# Substitutions in a minibinder against a DinB-like protein

The target is a DinB-like domain-containing protein from Cytophagales.

Target sequence: MSSKPQLLKRWNNLKALHHTYKEMLQDESKEFLFFQPNEDKWSAAQVINHLTKVDKNTYDFITQFDFNRKKEKMGLRNKLNSLMLNYFLKSSLKAKVPVESIYPEEKPDIESMISFYDDFTSKFEKFIEQFPEDKLDFFIFKHPLAGKLNILQTVEFLTNHSRHHSIQINKLKRKFNQLQNGRST

Starting binder sequence: SEEEAAEVEALYLYDRLQQLMAESDDPDPLGNIDVNDPDSEEGRIMKRLIYLYFRYFYDPKNGLLYYFLFQ

Backbone model:
């Protein structure tokens, strides 16, 4: 059963990731942030830009949601959507960006992303703190791949998506450091 | 209808797969399903569910196909 303490705990996990990405944008060199191992790979700045766009699109959807609408009950389609997403996420098929609105810019603006996290974290926290307890089990977000989610599942999706990309950024950092160490003494 | 028959079959297979995963001693029963193993009941069920899903239940405008096609 969904509860407000569970929602706040999941939000705290996502908030911690927001802080991590903001600090990375502030503290890492521009040489690393824009490093691409080849033209087909995103830089760390591009990965974070993608994260900001996913977060924004999700927030815009859930804040515009009309709870007075009749909700579709969890049906077979929702079960199959979730099963397929979870199976294929584990099956080594690589995720690609399916929607232009969340595809990163080639050279994202670092200061704009820092400002985004400052503004967004504050707005999302207020939304979560004010979220009505009797709506916790309602569908609020339709994910293009996972289907209909309640608010707890939405926050968990954003957290897991953000963590997945932190692994990607860590790999970029290791590659960048290897190239720096492979230069002259 | 063909769609109604697919719905009945998919519900049955989904429930059977959930039962098999719940009975499994595998720490990752979903992630370890091999759809290419004809001797695996879970593999055969998952392979059939993938077919039924993309033929009868998938809405191409919802982006799931793009996720799996764009590597």
């Amino acid at each position: 059963m969904s509860s407000k303490p569970q929602l706040l705990k999941r939000w705290n996990n996502l908030k911690a990731l927001h802080h991590t990405y903001k600090e990375m944008l502030q503290d890492e060199s521009k040489e690393f942030l824009f490093f691409q191992p080849n033209e087909d790979k995103w830089s760390a700045a591009q990965v974070i830009n993608h994260l900001t766009k996913v977060d924004k699109n999700t927030y815009d959807f859930i804040t515009q949601f009309d709870f007075n609408r009749k909700k579709e009950k969890m049906g077979l389609r929702n079960k199959l959507n979730s099963l397929m997403l979870n199976y294929f996420l584990k099956s080594s098929l690589k995720a690609k960006v399916p929607v232009e609105s969340i595809y990163p810019e080639e050279k994202p603006d670092i200061e704009s992303m820092i400002s985004f996290y400052d503004d967004f974290t504050s707005k999302f926290e207020k939304f979560i703190e004010q979220f009505p307890e009797d709506k916790l089990d309602f569908f609020i977000f339709k994910h293009p791949l996972a289907g209909k989610l309640n608010i707890l599942q939405t926050v968990e999706f954003l957290t897991n998506h953000s963590r997945h990309h932190s692994i990607q950024i860590n790999k970029l950092k290791r590659k960048f450091n290897q190239l720096q160490n492979g230069r002259s003494t | 209808s063909e769609e109604e028959a697919a719905e009945v079959e998919a519900l049955y297979l989904y429930d059977r797969l959930q039962q098999l995963m719940a009975e499994s001693d595998d720490p990752d029963p979903l992630g370890n399903i091999d759809v290419n193993d004809p001797d695996s009941e879970e593999g055969r069920i998952m392979k059939r569910l993938i077919y039924l899903y993309f033929r009868y239940f998938y809405d191409p405008k919802n982006g799931l196909l793009y996720y799996f096609l764009f590597q």

All structures here are computed, so every effect on binding is a prediction rather than a measurement.

## Design 1: D28V and N62Q

With D28V and N62Q, the binder scores below the starting design, which remains the running best. Both positions lie in loops, D28 grazing target K90 and N62 grazing target K142 and L145. The variant cannot be placed reliably, so neither substitution can be singled out.

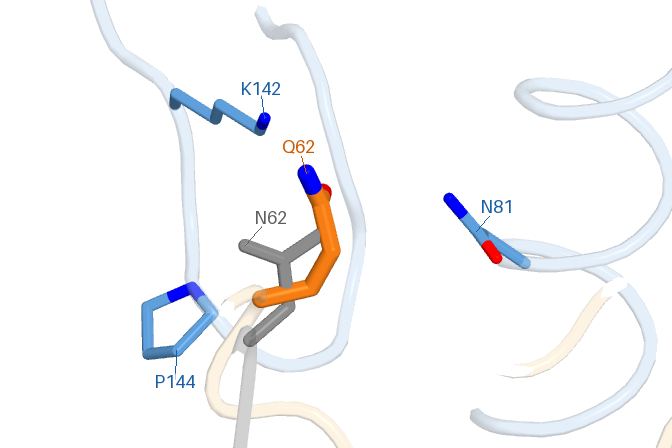
N62Q near target N81, K142 and P144, with the variant overlaid on the earlier pose (old side chain gray, new orange, target residues blue). In every panel, a dashed line is a polar contact in that particular model; the description keeps to bonds found in a majority of the models.

## Design 2: E7I and F68M

E7I and F68M together score about level with the running best and are dropped. In helix 1, either residue at 7 only brushes target L76. In helix 3, F68 packs on target F88, whereas methionine skims K94 and A95. The pose shifts and binder L69 takes up F88, perhaps compensating.

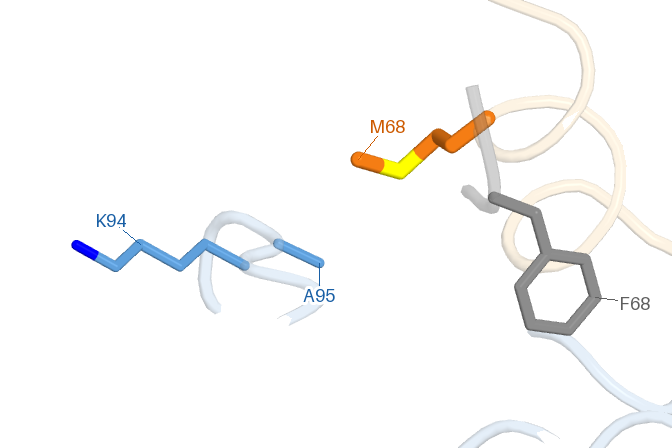
F68M beside target K94 and A95, with the old binder overlaid on the new pose.

## Design 3: F57Y

F57Y, in helix 2, makes little difference and is not kept. Like phenylalanine, tyrosine packs on target L76 and L80 and hydrogen-bonds to R77 through its backbone. The added hydroxyl appears to contribute nothing.

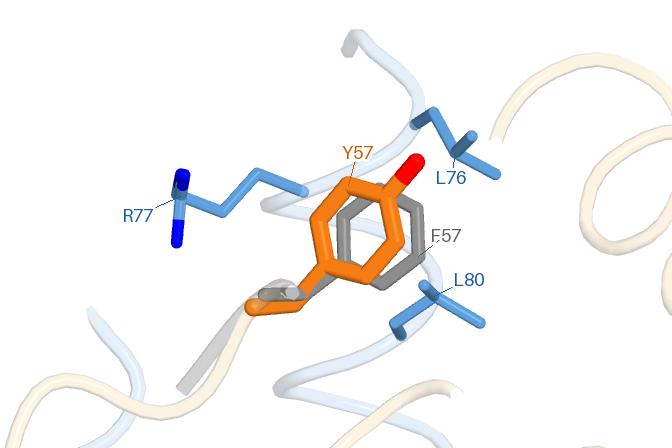
F57Y with target L76, R77 and L80, the old binder overlaid on the new pose.

## Design 4: V35Y

V35Y scores far above the starting design and becomes the running best. This loop position packs on target Y87 before and after, but a ring plausibly offers Y87 a broader surface than valine does. Binder L64 also gains target M84, while binder M46 loses it. Binder L30's packing on Y87 and I33's backbone hydrogen bond to it disappear, so the contacts only partly explain the gain.

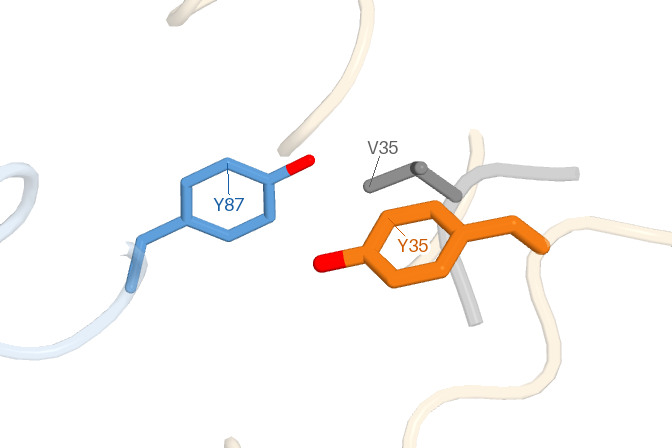
V35Y beside target Y87, with the old binder overlaid on the new pose.

## Design 5: F68S

F68S roughly ties the running best and is set aside. F68 packs on target L85 and F88, while the small, polar serine scarcely reaches F88. Binder L64 also leaves target M84. The ring at 68 seems dispensable in this background.

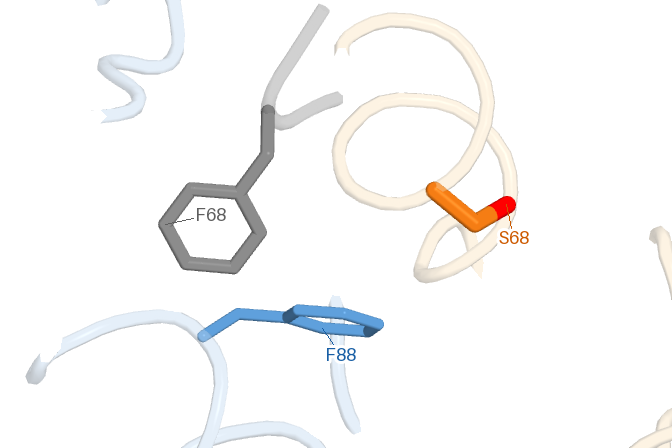
F68S beside target F88, with the old binder overlaid on the new pose.

## Design 6: L17G

With L17G, in helix 1, the outcome is essentially unchanged, and leucine stays. Glycine gives up the packing on target L83, and binder A22 loses a backbone hydrogen bond to target K9. Binder Y14 and M46 also cover L83, which may make L17 redundant.

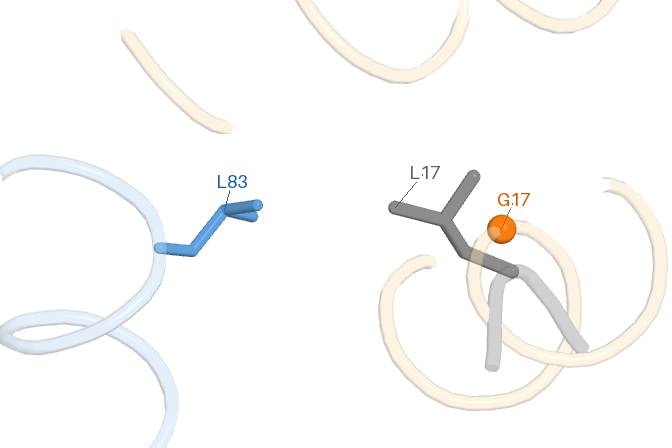
L17G beside target L83.

## Design 7: F70M

F70M scores on a par with the running best and is not adopted. Neither residue at this helix 3 position holds a steady contact with the target. Binder A22's bond to target K9 again disappears without evident cost.

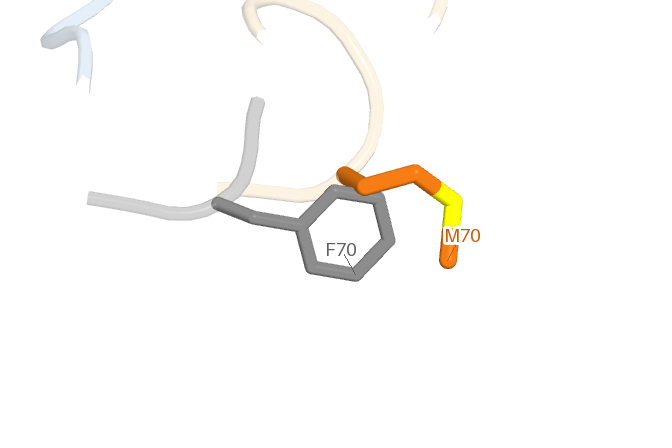
F70M, with no target residue close enough to draw.

## Design 8: L64I

L64I, in helix 3, comes out about even and is dropped. Leucine packs on target M84, L85 and L145, and isoleucine on F88, L145 and A146. Similar hydrophobic side chains apparently trade one part of this greasy patch for another.

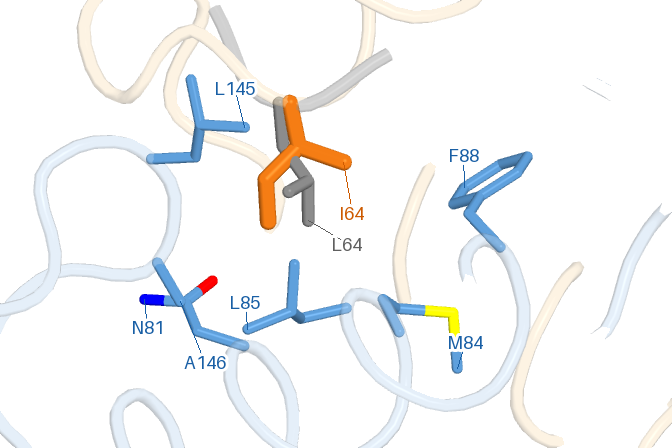
L64I among target N81, M84, L85, F88, L145 and A146.

## Design 9: A22F and L64P

The pair A22F and L64P scores above the running best and replaces it. In helix 1, phenylalanine keeps alanine's packing on target Q6 and backbone hydrogen bond to K9, and adds packing on P5 and K9. Proline keeps target L145 but releases M84 and L85. Binder L65 picks up M84, F68 gains L145, and Y67 loses target A95. The larger ring could bury more surface, or proline could reseat helix 3, but neither is tested alone.

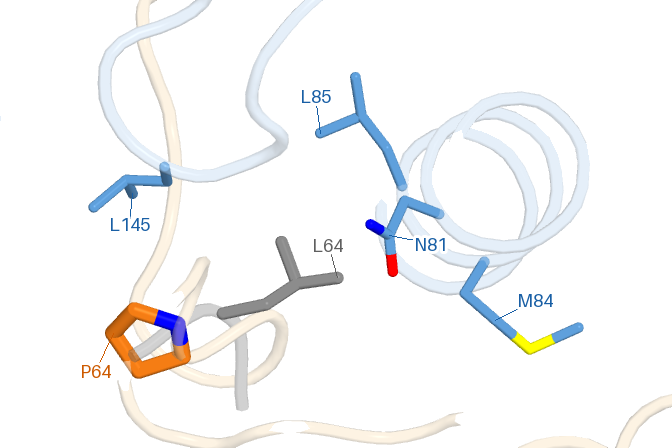
L64P near target N81, M84, L85 and L145.

## Design 10: F57W

F57W scores alongside the running best and is not kept. Tryptophan retains target L76 and L80 and packs on R77 in place of the backbone hydrogen bond. Binder P64 moves from target L145 to L85, F68 also loses L145, and L65 loses M84. Every aromatic ring tried alone at 57 seems to serve similarly.

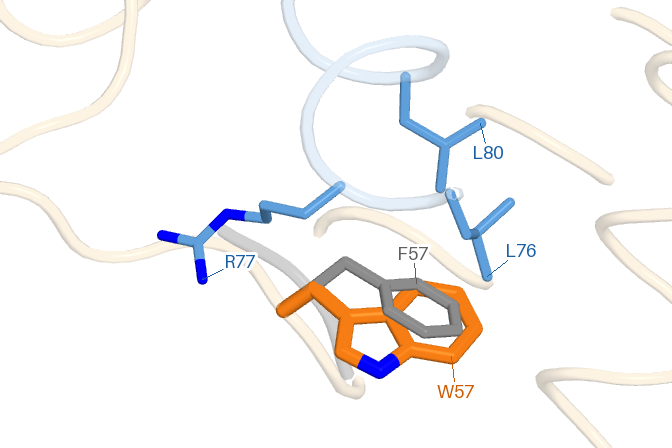
F57W with target L76, R77 and L80.

## Design 11: D28S and Q71N

Combining D28S and Q71N puts the design below the running best, and both are dropped. By now D28 forms salt bridges with target K90 and R163. Neutral serine still packs on R163 and hydrogen-bonds to it and N160, but cannot pair charges. At the binder's end, asparagine loses glutamine's faint touch on target A95 and K96. Binder P27 loses its backbone hydrogen bond to R163, and new contacts with target E156 apparently do not compensate.

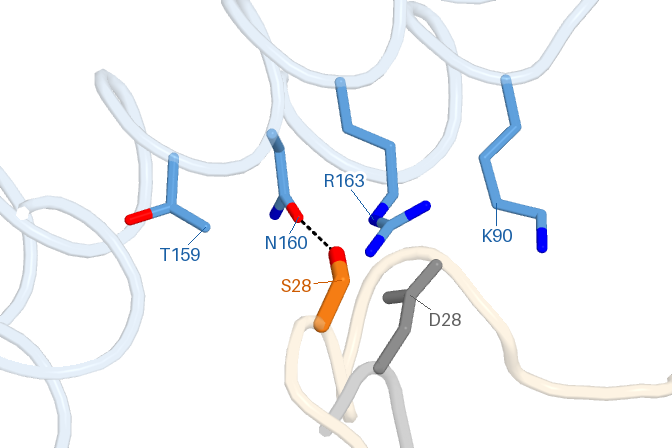
D28S among target K90, T159, N160 and R163.

## Design 12: Q71N

On its own, Q71N scores about the same as the running best and is left out. Asparagine just grazes target K96, while binder P64 and L65 lose target L145 and M84, respectively. This points to D28S, and probably its missing charge, as the cost in design 11.

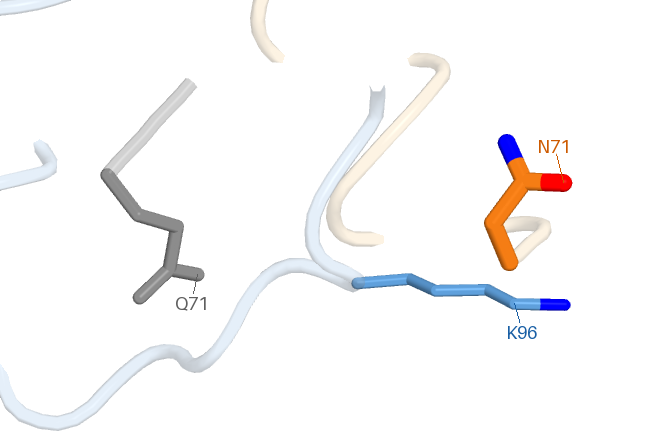
Q71N near target K96, with the old binder overlaid on the new pose.

## Design 13: G31F and F57W

G31F with F57W scores below the running best and is discarded. Loop residue G31 hardly meets target K90, whereas phenylalanine bonds to it through the backbone and packs on K90, N160, R163, H164 and I167. W57 sits as before. The pose shifts, however, breaking the D28 salt bridge to target K90 and the P27 backbone bond to target R163. Since F57W alone is neutral, the likelier cause is bulk at 31 displacing the loop.

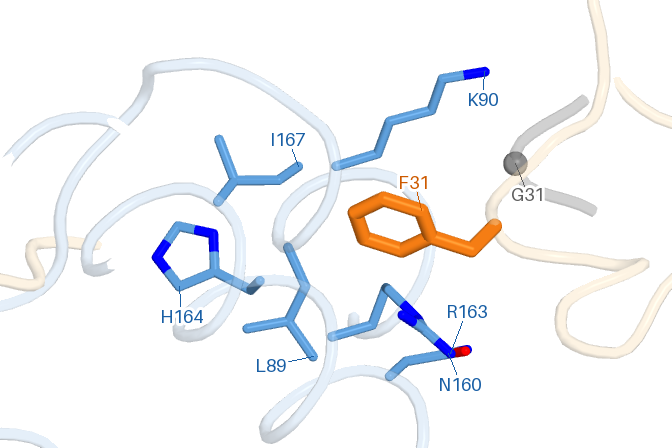
G31F among target L89, K90, N160, R163, H164 and I167.

## Design 14: Y14V and M46R

Y14V and M46R land far below the running best and are not kept. Y14, in helix 1, packs on target K79 and L83, and M46, in helix 2, on L83 and Y87. The variant has no reliable pose. Shrinking the ring and putting a charge against a hydrophobic surface could each hurt, and their effects cannot be separated.

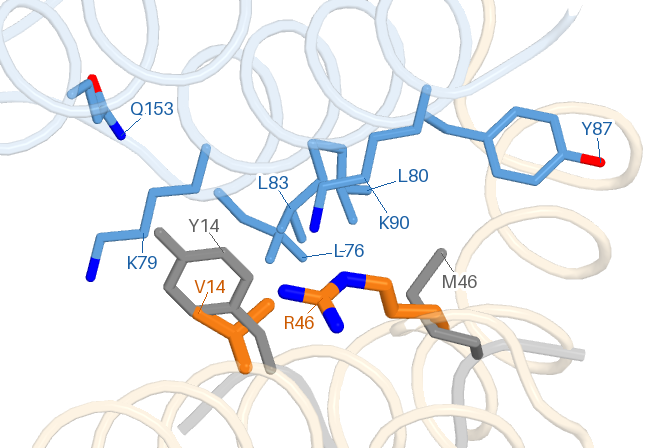
Y14V and M46R near target L76, K79, L80, L83, Y87, K90 and Q153.

## Design 15: L65A

L65A, in helix 3, scores above the running best and is carried forward. Leucine packs on target M84 and F88, and alanine keeps only F88. Binder P64 now reaches target M84 and L85, and L49 gains target L83, although Y53 stops packing on target N81. The smaller side chain may let the helix settle closer.

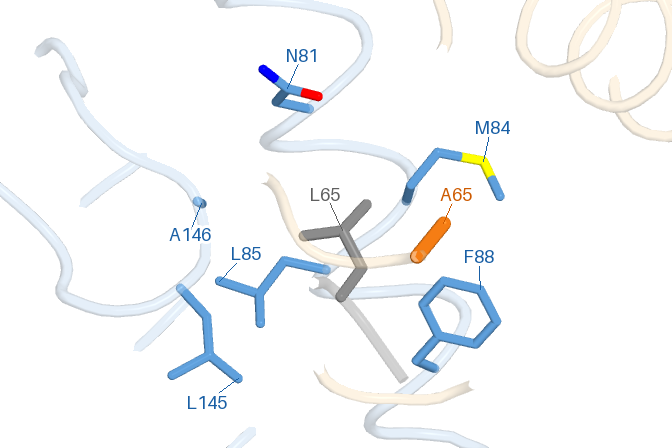
L65A among target N81, M84, L85, F88, L145 and A146.

## Design 16: E23L and Y67K

With E23L and Y67K, the design falls below the running best, which stands. Either residue at 23, in helix 1, only skims target K9. In helix 3, Y67 packs on target L145, whereas lysine merely brushes K94, a like charge. Binder P64 loses target M84 and L85, and L49 loses L83, despite new backbone bonds to target K9 and N13. Losing the ring is a plausible but unisolated cause.

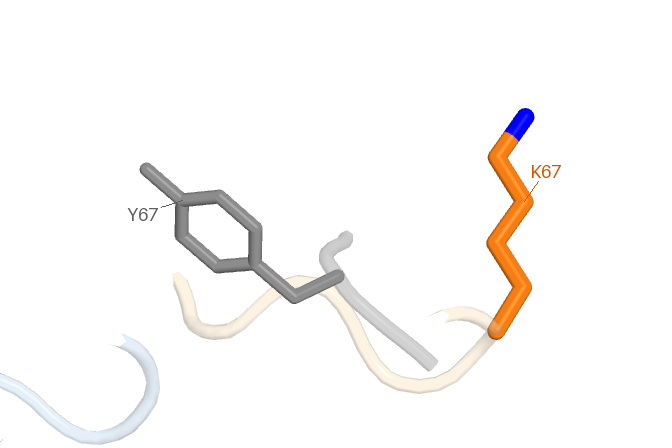
Y67K, with the old binder overlaid on the new pose and no target residue close enough to draw.

## Design 17: A65L and Y67N

A65L plus Y67N scores below the running best, so neither stays. The restored leucine packs on target N81 instead of F88, and asparagine finds no steady partner in place of L145. Binder P64 loses target N81 and M84. Reversing the gain of design 15 could explain the drop without any effect from Y67N.

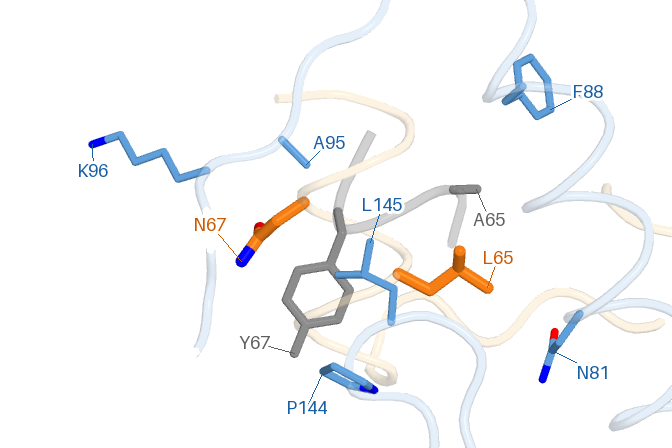
Y67N and A65L near target N81, F88, A95, K96, P144 and L145.

## Design 18: S24L and F54G

Together, S24L and F54G score below the running best and are dropped. Loop position 24 keeps its backbone hydrogen bond to target K9, which needs no particular side chain. In helix 2, glycine removes F54's packing on target M84 and may loosen the helix. Binder L49, P64 and F68 lose target L83, F88 and K94, respectively. F54G is the likelier cause, though it is not tested alone.

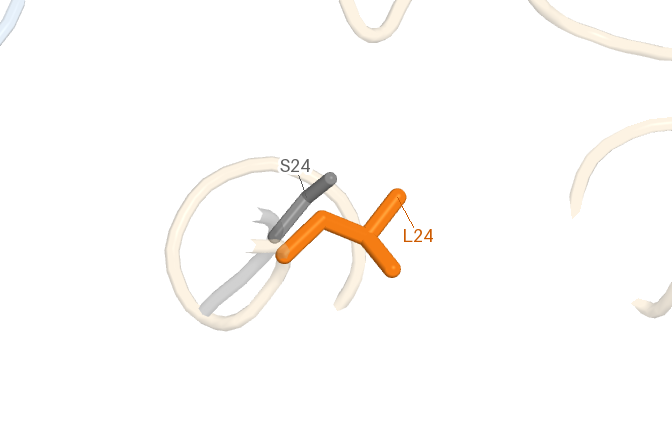
S24L, with no target residue close enough to draw.

## The overall best

Design 15 carries A22F, V35Y, L64P and L65A. It scores far above the start and has a confidently predicted interface.

Final binder sequence: SEEEAAEVEALYLYDRLQQLMFESDDPDPLGNIDYNDPDSEEGRIMKRLIYLYFRYFYDPKNGPAYYFLFQ

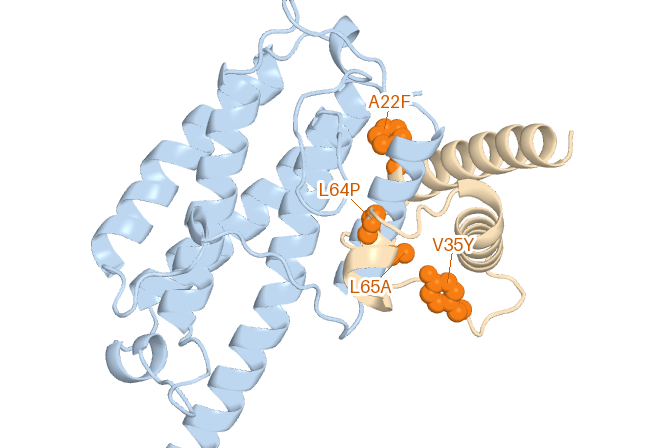
The final complex, with the target pale blue, the binder pale orange and side chains that differ from the start as orange spheres.

## What this target wants

The predictions favor hydrophobic coverage of the target helix bearing L76, L80, L83, M84, Y87 and F88. Binder Y14, M46, I50, Y53, F54 and an aromatic at 57 supply much of it, with Y53 also hydrogen-bonding to target N81. Tyrosine at 35 gives the clearest single gain, although it is not among the final model's main contacts.

In helix 3, the models favor compact P64 and A65 against the target patch around F88, with Y67 on target L145. At the edges, they favor acidic D28 facing target K90 and R163, a small residue at 31, and F22 against target P5, Q6 and K9. F22 and P64 are supported only as a pair. Binder positions 17, 68, 70 and 71 tolerate the substitutions tried.

The predictions argue against removing the charge at 28 or adding bulk at 31 or 65. Paired substitutions also caution against charge at 46, shrinking 14 or 54, and losing the ring at 67.